Mutating a nanobody against a protostome nuclear receptor domain

The starting design is a nanobody that sits against a mostly helical face of its target, a nuclear receptor domain-containing protein from Protostomia. Structures and binding outcomes here are all computed, and nothing has been measured.

Target sequence: QLCVVCGDSSSGLHYGVLSCEACKAFFKRTVQGNIRYVCSSDGKCEITKKARRSCPACRMDKCLTMGMLREGSSL

Starting design: QVQLVESGGGLVQPGRSLRLSCAASGYVPSSMSHAWYRQAPGKQRELVASIGMVEMNYYADSVKGRFTISRDNGKNTVYLQMNSLKPEDTAVYYCNVTFPVYWGQGTQVTVSS

Computed backbone of the complex, before any changes:
Amino acid sequence: QLCVVCGDSSSGLHYGVLSCEACKAFFKRTVQGNIRYVCSSDGKCEITKKARRSCPACRMDKCLTMGMLREGSSL
Amino acid sequence: QVQLVESGGGLVQPGRSLRLSCAASGYVPSSMSHAWYRQAPGKQRELVASIGMVEMNYYADSVKGRFTISRDNGKNTVYLQMNSLKPEDTAVYYCNVTFPVYWGQGTQVTVSS
Repeated sequence: QLCVVCGDSSSGLHYGVLSCEACKAFFKRTVQGNIRYVCSSDGKCEITKKARRSCPACRMDKCLTMGMLREGSSL
Repeated sequence: QVQLVESGGGLVQPGRSLRLSCAASGYVPSSMSHAWYRQAPGKQRELVASIGMVEMNYYADSVKGRFTISRDNGKNTVYLQMNSLKPEDTAVYYCNVTFPVYWGQGTQVTVSS
């Protein structure tokens, strides 16, 4: 099974979607740190296993649009 | 504080269209990812469509080609255009933002003859 964000091997469901450990950790760090990234290109950067670190803004955007949610966070 | 208010739901016949609106206040919409979820009785809530902070879009397979999500930053509003409605689209539709997570109260859509 493949990570819906970057296409790396998925270790299962994380934050509600099939995702790899790297994207799991990236999402966790970004949310916990309340980190806001800026895309220096056109907002359509390709997020692949090899290129996922090149644009954190687009990577985070893909995490969110593919349905990642911090479990129990709407209290 | 952040508030999300859905509108545009109703009872319609199969094949008709509805446009849902999600009016947001207390923040700039482009600073968050927006999504529409739906939940039918006895079923789990499912992601229907989403629009990202930098223009990524996602659609569930069951709605591709029929539904369109869009955003008007000038009005702080996100829309879901629902065409060719089917009885299986019947659900409560929720507007959602993430990071941080907020939910609207939902708007009922019923597709029935």

Residues are numbered sequentially along each chain, not by an antibody scheme. The binder's CDR2 lies along a target helix: Met53 and Val54 make backbone hydrogen bonds with target Asp61, Ser50 bonds to the backbone of target Thr65, and Met56 and Tyr58 rest on target Lys62 and Met66, respectively. In CDR3, Phe99 nestles among target residues including Val31, Arg36, Met60 and Leu64, while Thr98 and Val101 touch target Leu69. In CDR1, Ser33 meets target Leu64. All mutations are in the binder, and the starting design is the first running best.

The predicted effect of S31W+T98W on binding is strongly unfavorable. Binder Ser31 had a backbone hydrogen bond with target Arg36, and binder Thr98 lay against target Leu69. The mutant cannot be placed with confidence. Two tryptophans may be too much bulk, but neither can be blamed individually.

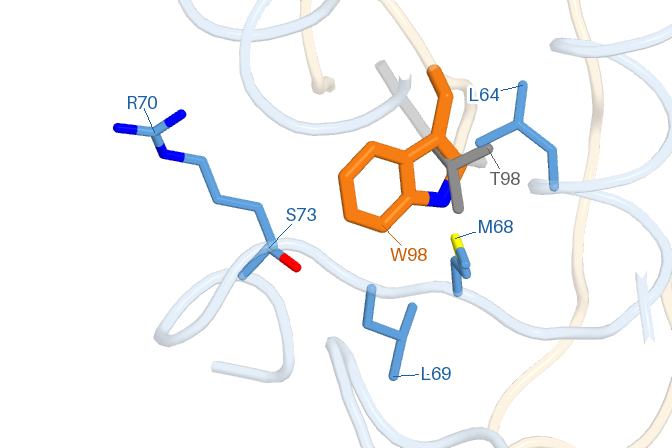
Close-up of T98W near target Leu64, Met68 and Leu69, with the old side chain gray, the new one orange and target residues blue. Dashes in these pictures mark polar contacts in a single prediction; the text goes by what most predictions agree on, which may be fewer bonds.

With S50R+G52N+F99Y installed, the nanobody is predicted to be a far inferior binder. No reliable pose emerges. The mutations enlarge binder Ser50 and Gly52, both beside target Thr65, and add a hydroxyl to binder Phe99 in its largely nonpolar surroundings. Crowding or a buried polar group could be responsible.

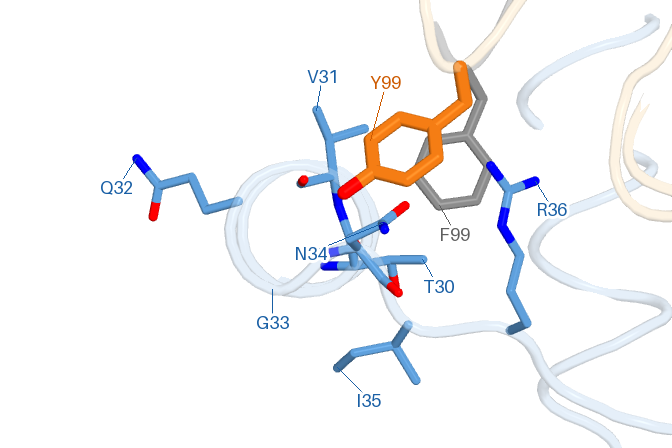
Close-up of F99Y with target Thr30, Val31, Asn34 and Arg36.

Of the running best and the S50R+Y58F mutant, the better predicted binder is the running best, by a wide margin. The mutant's placement is uncertain. Phenylalanine keeps the ring that binder Tyr58 lays on target Met66, so suspicion falls more on the long, charged arginine, which replaces a small hydrogen-bonding partner of target Thr65.

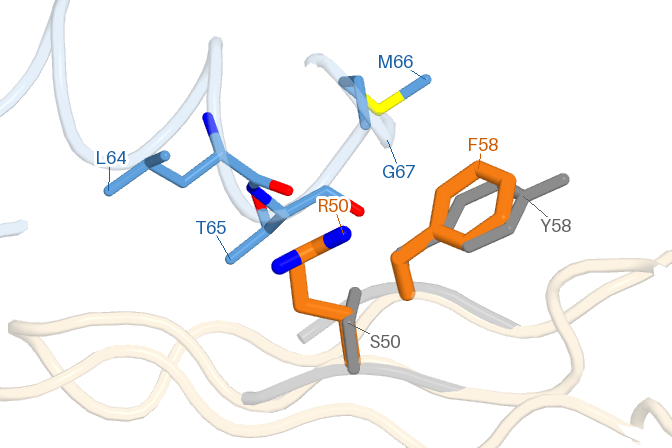
Close-up of S50R+Y58F with target Leu64, Thr65, Met66 and Gly67.

M56E modifies the binder, and its predicted affinity falls steeply. Binder Met56 lay across target Cys58, Asp61 and Lys62, and glutamate leaves no dependable pose. Although it might have paired with the lysine, the likely cost is a lost nonpolar contact and a negative charge close to the aspartate.

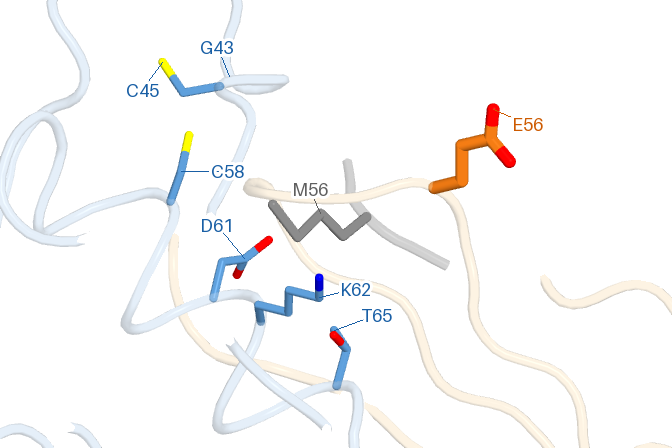
Close-up of M56E with target Cys58, Asp61 and Lys62.

For V54F, the computed effect on binding is favorable. Binder Phe54 keeps the valine's contacts with target Gly43, Cys58 and Asp61, including the backbone hydrogen bond, and also reaches target Ala57. The ring appears to cover this patch of small residues more fully. Binder Met56 gives up target Cys58 and Asp61, and binder Val101 leaves target Ser73, but V54F becomes the running best.

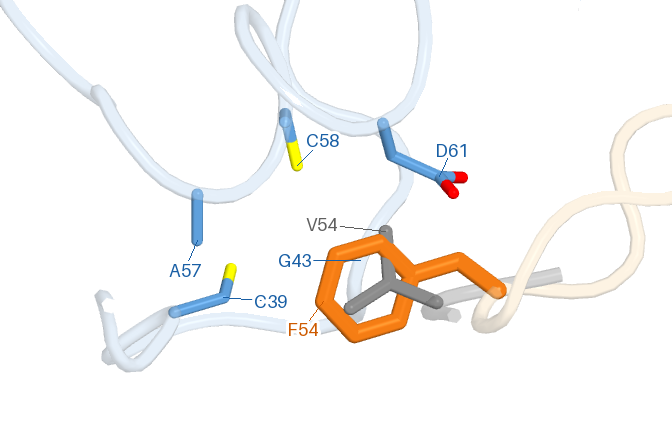
Close-up of V54F with target Gly43, Ala57, Cys58 and Asp61.

Carrying F54Y+Y58K, the nanobody is expected to be a much poorer binder. One mutation adds a hydroxyl to the ring beside target Ala57, and the other trades the aromatic contact on target Met66 for a flexible, charged chain. With no trustworthy pose, this mutant alone cannot separate their effects.

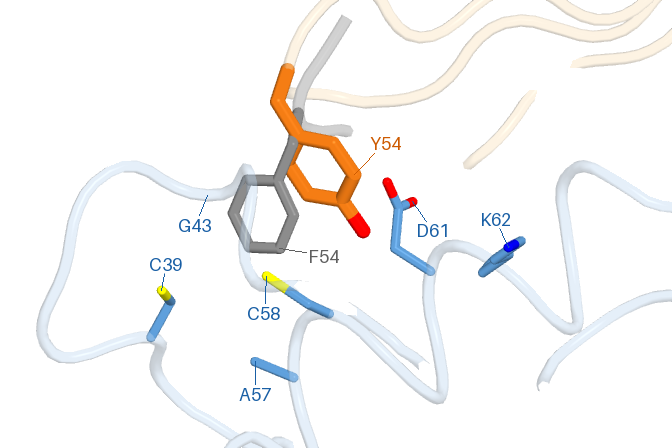
Close-up of F54Y with target Cys39, Gly43, Ala57 and Asp61.

Between the running best and the S33T+F54Y mutant, the prediction prefers the mutant. Binder Thr33 stays on target Leu64 and adds a hydrogen bond to target Asp61. Binder Tyr54 keeps the phenylalanine's contacts and also touches target Cys39, hydrogen bonding to its backbone, while binder Phe99 slips off target Thr30. Either mutation could supply the gain, and both are carried forward. Since tyrosine is acceptable here, Y58K is the likelier cause of the previous loss.

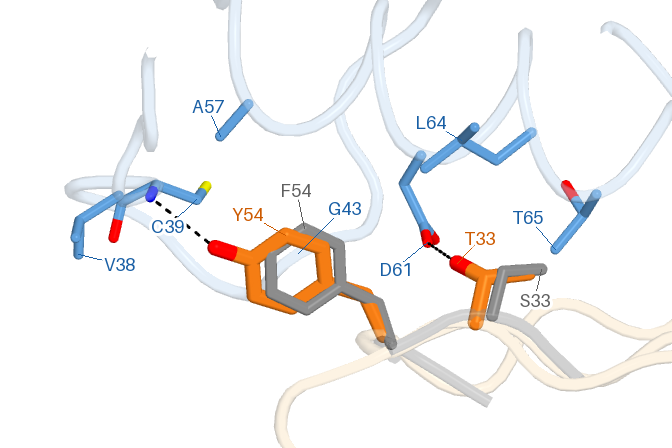
Close-up of S33T+F54Y with target Cys39, Asp61, Leu64 and Thr65.

When M53Q+Y54F is introduced, modelled affinity holds about steady. Binder Gln53 bonds to target Asp61 through the backbone, as methionine did, an interaction that needs no particular side chain. Binder Phe54 covers the same patch as tyrosine without its hydrogen bonds to target Cys39 and Asp61, suggesting that the ring matters more than the hydroxyl. Binder Thr98 loses a contact it has by now made with target Leu64. The running best is unchanged.

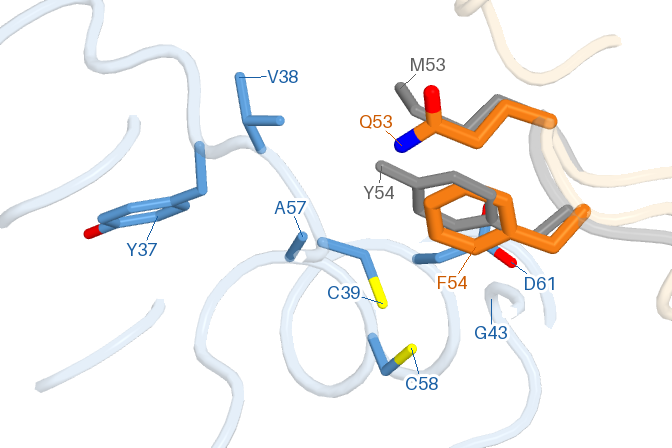
Close-up of M53Q+Y54F with target Cys39, Gly43, Cys58 and Asp61.

The effect of S50F+N96T+P100Y on predicted binding is very unfavorable. The nanobody adopts a different pose. Binder Phe50 touches target Thr65 without the serine's hydrogen bond, and position 96 loses its faint contact with target Leu69. Where proline only grazed target Arg36, binder Tyr100 bonds to the backbone of target Ile35 and lies on target Met60 and Leu64. These new contacts apparently do not make up for disturbing the original fit.

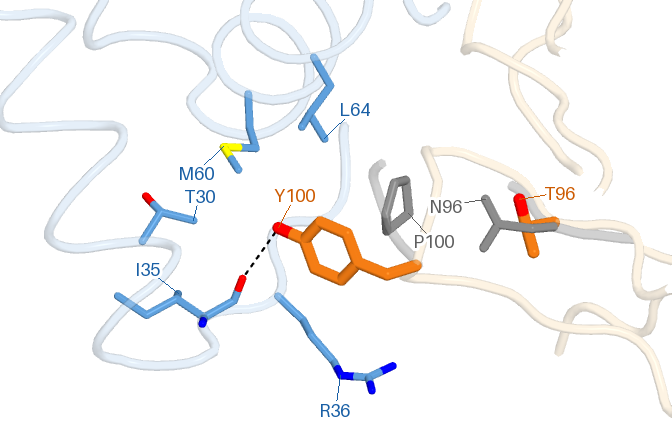
Close-up of N96T+P100Y with target Ile35, Arg36, Met60 and Leu64.

With G52F+M53S+F99Y in place, the nanobody is modelled as a far weaker binder. Its position on the target is unresolved. Binder Gly52 sat at the edge of target Asp61 and Thr65, where a ring may not fit, whereas serine could in principle keep the backbone bond at position 53. F99Y again appears in a poor mutant, but again alongside a larger residue at 52, so its own effect is unknown.

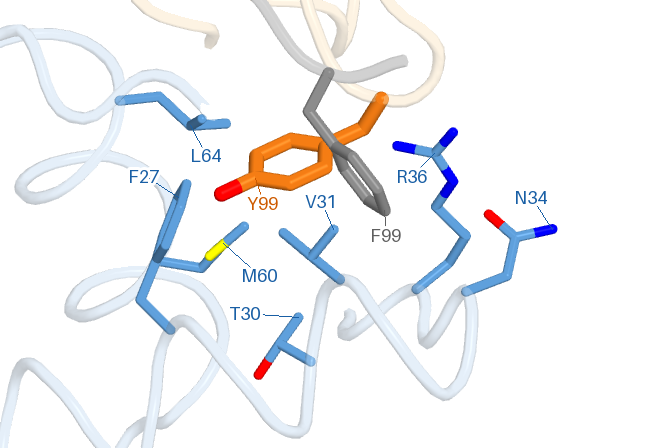
Close-up of F99Y with target Val31, Arg36, Met60 and Leu64.

Of the T33I+P100E mutant and the running best, the much better predicted binder is the running best. Isoleucine cannot make binder Thr33's hydrogen bond to target Asp61, and it also loses target Leu64. Binder Glu100 brushes target Arg70 and Ser73 instead of Arg36. Binder Tyr54 leaves target Ala57, while framework residues Arg45 and Tyr94 pick up target Leu75, which suggests that the whole nanobody has shifted.

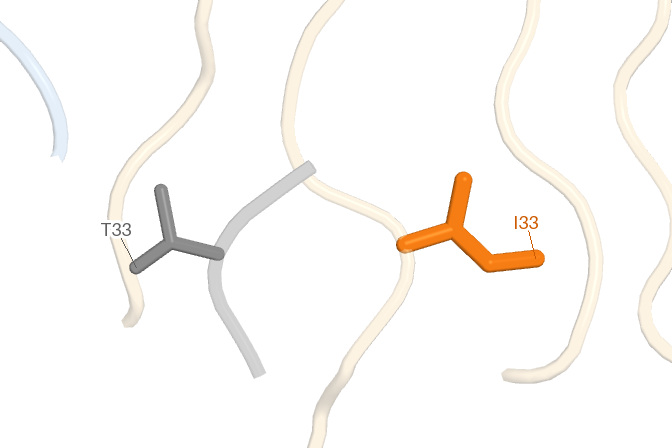
Close-up of the T33I mutation in the binder.

The binder is next modified through M32Y+S50Y+E55D, and its computed affinity drops sharply. No convincing pose is found. Binder Met32 scarcely reached target Arg36 and binder Glu55 had no consistent contact, so replacing Ser50 with a large ring against target Thr65 is the most obvious suspect, though it is not isolated.

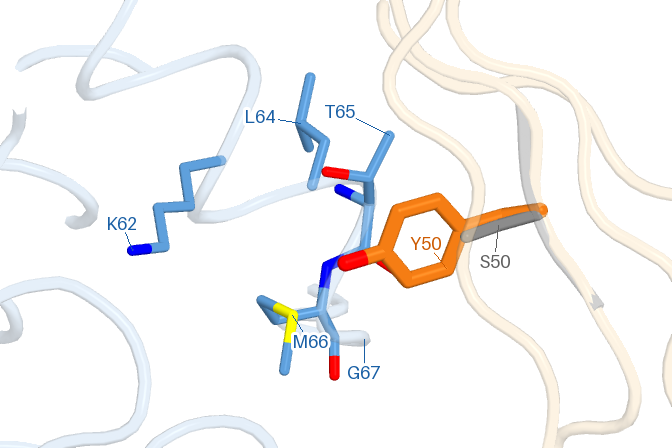
Close-up of S50Y with target Leu64, Thr65 and Met66.

P100G has a markedly unfavorable effect on predicted binding. Binder Pro100 only skims target Arg36, so contacts do not explain why the pose becomes uncertain. Proline restricts the backbone and glycine frees it, so the proline may hold CDR3 in a shape that presents the neighboring Phe99 to the target.

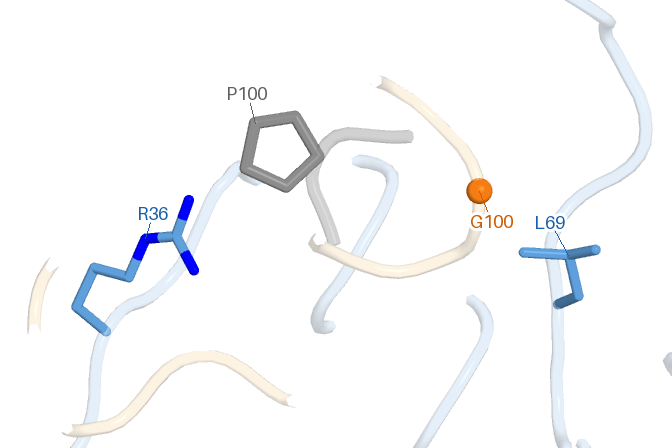
Close-up of P100G with target Arg36 and Leu69.

With M53Q+Y54F+T98A installed, the nanobody is predicted to be a superior binder. Binder Gln53 keeps the backbone bond to target Asp61, Phe54 keeps the ring contacts without the tyrosine's hydrogen bonds, and Ala98 touches target Leu64 as threonine did. Because M53Q+Y54F alone was neutral, the comparison points to T98A, at least in this combination. The contacts do not show why, but a small nonpolar side chain may sit more comfortably against the leucine. All three mutations enter the running best.

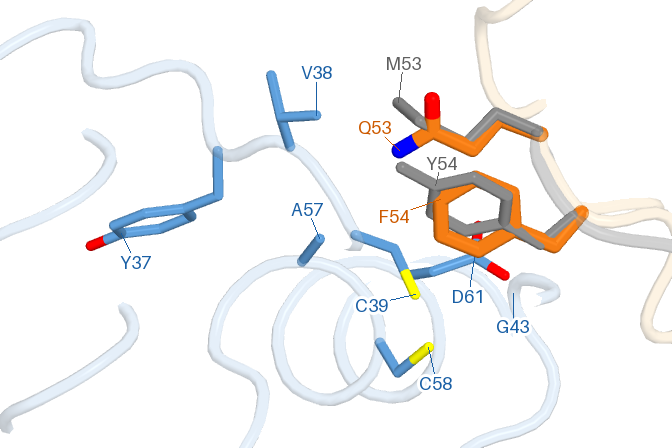
Close-up of M53Q+Y54F with target Cys39, Ala57, Cys58 and Asp61.

Comparing T33L+F99L with the running best, the prediction heavily favors the running best. Binder Leu33 touches target Leu64 and Thr65, as Thr33 now does. Binder Leu99 retains target Val31 and Leu64 but loses Arg36 and Met60, so it seems to fill the site less well than phenylalanine. Binder Ala98 also comes off target Leu64, and binder Trp103 off target Glu71. The lost ring is a plausible cause, although T33L may contribute.

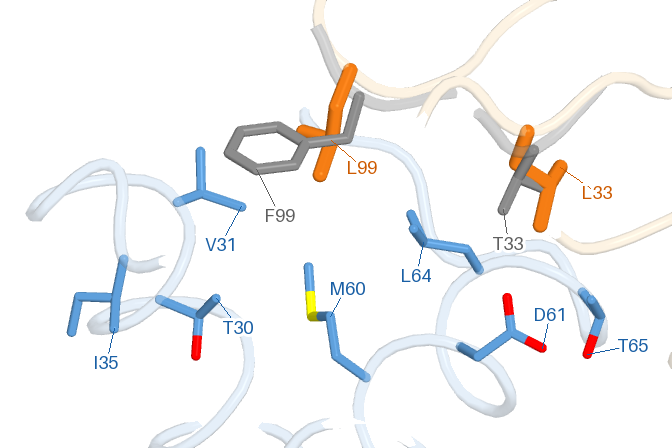
Close-up of T33L+F99L with target Val31, Met60, Leu64 and Thr65.

S50D alters the binder, and its expected affinity falls a long way. The serine's hydrogen bond to the backbone of target Thr65 gives way to an uncertain pose. If the partner is a carbonyl oxygen, a charged aspartate cannot donate to it, and its charge would be costly to bury. This single mutation shows that position 50 is sensitive even to a modest-sized replacement.

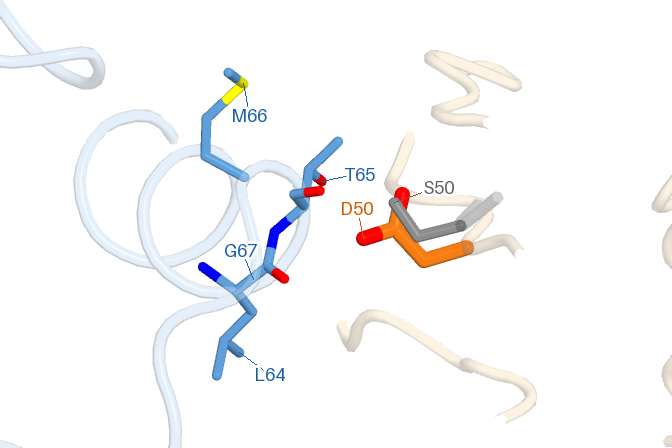
Close-up of S50D with target Leu64, Thr65, Met66 and Gly67.

For M56I+Y58R+P100Y, the modelled effect on binding is strongly unfavorable. The mutant has no well-defined placement. It puts a branched side chain where binder Met56 met target Lys62, a positive charge where binder Tyr58 met target Met66, and a ring in place of binder Pro100. Each position has featured in earlier losses, and any could matter here.

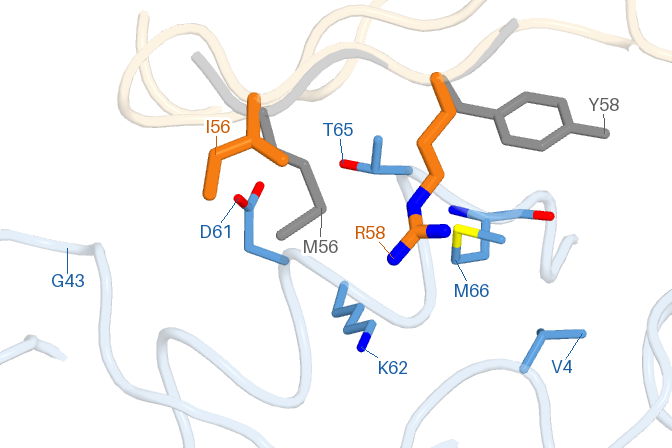
Close-up of M56I+Y58R with target Asp61, Lys62, Thr65 and Met66.

The best design overall carries S33T+M53Q+V54F+T98A relative to the start. It is predicted to bind far better than the starting design, with a confidently modelled interface.

Final design: QVQLVESGGGLVQPGRSLRLSCAASGYVPSSMTHAWYRQAPGKQRELVASIGQFEMNYYADSVKGRFTISRDNGKNTVYLQMNSLKPEDTAVYYCNVAFPVYWGQGTQVTVSS

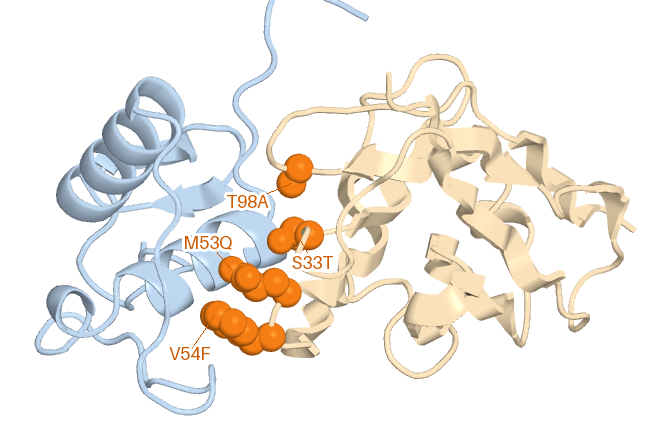
The whole final complex, with the target pale blue, the binder pale orange and the side chains that differ from the start as orange spheres.

The predictions favor a binder that covers the target helix from Ala57 to Met66 with uncharged side chains and anchors an aromatic ring in each of two patches. Binder position 54 does well with phenylalanine or tyrosine over target Cys39, Gly43, Ala57, Cys58 and Asp61. Binder Phe99 fills the patch of target Val31, Arg36, Met60 and Leu64, though it is never varied alone. Small residues suit the space around target Leu64 and Thr65: threonine at binder position 33, alanine at 98 and a hydrogen-bonding serine at 50. Binder position 53 meets target Asp61 through its backbone and accepts methionine or glutamine. The predictions also favor keeping binder Met56 on target Lys62, Tyr58 on target Met66 and Pro100 in CDR3, while Val101 and Trp103 complete the contact at target Leu69.

The clearest things to avoid, each computed to be costly alone, are an acidic residue at binder position 50 or 56 and glycine at 100. Bulk at 50, 52 or 98, larger nonpolar residues at 33 and a positive charge at 58 also accompany large predicted losses, but only in combination with other mutations.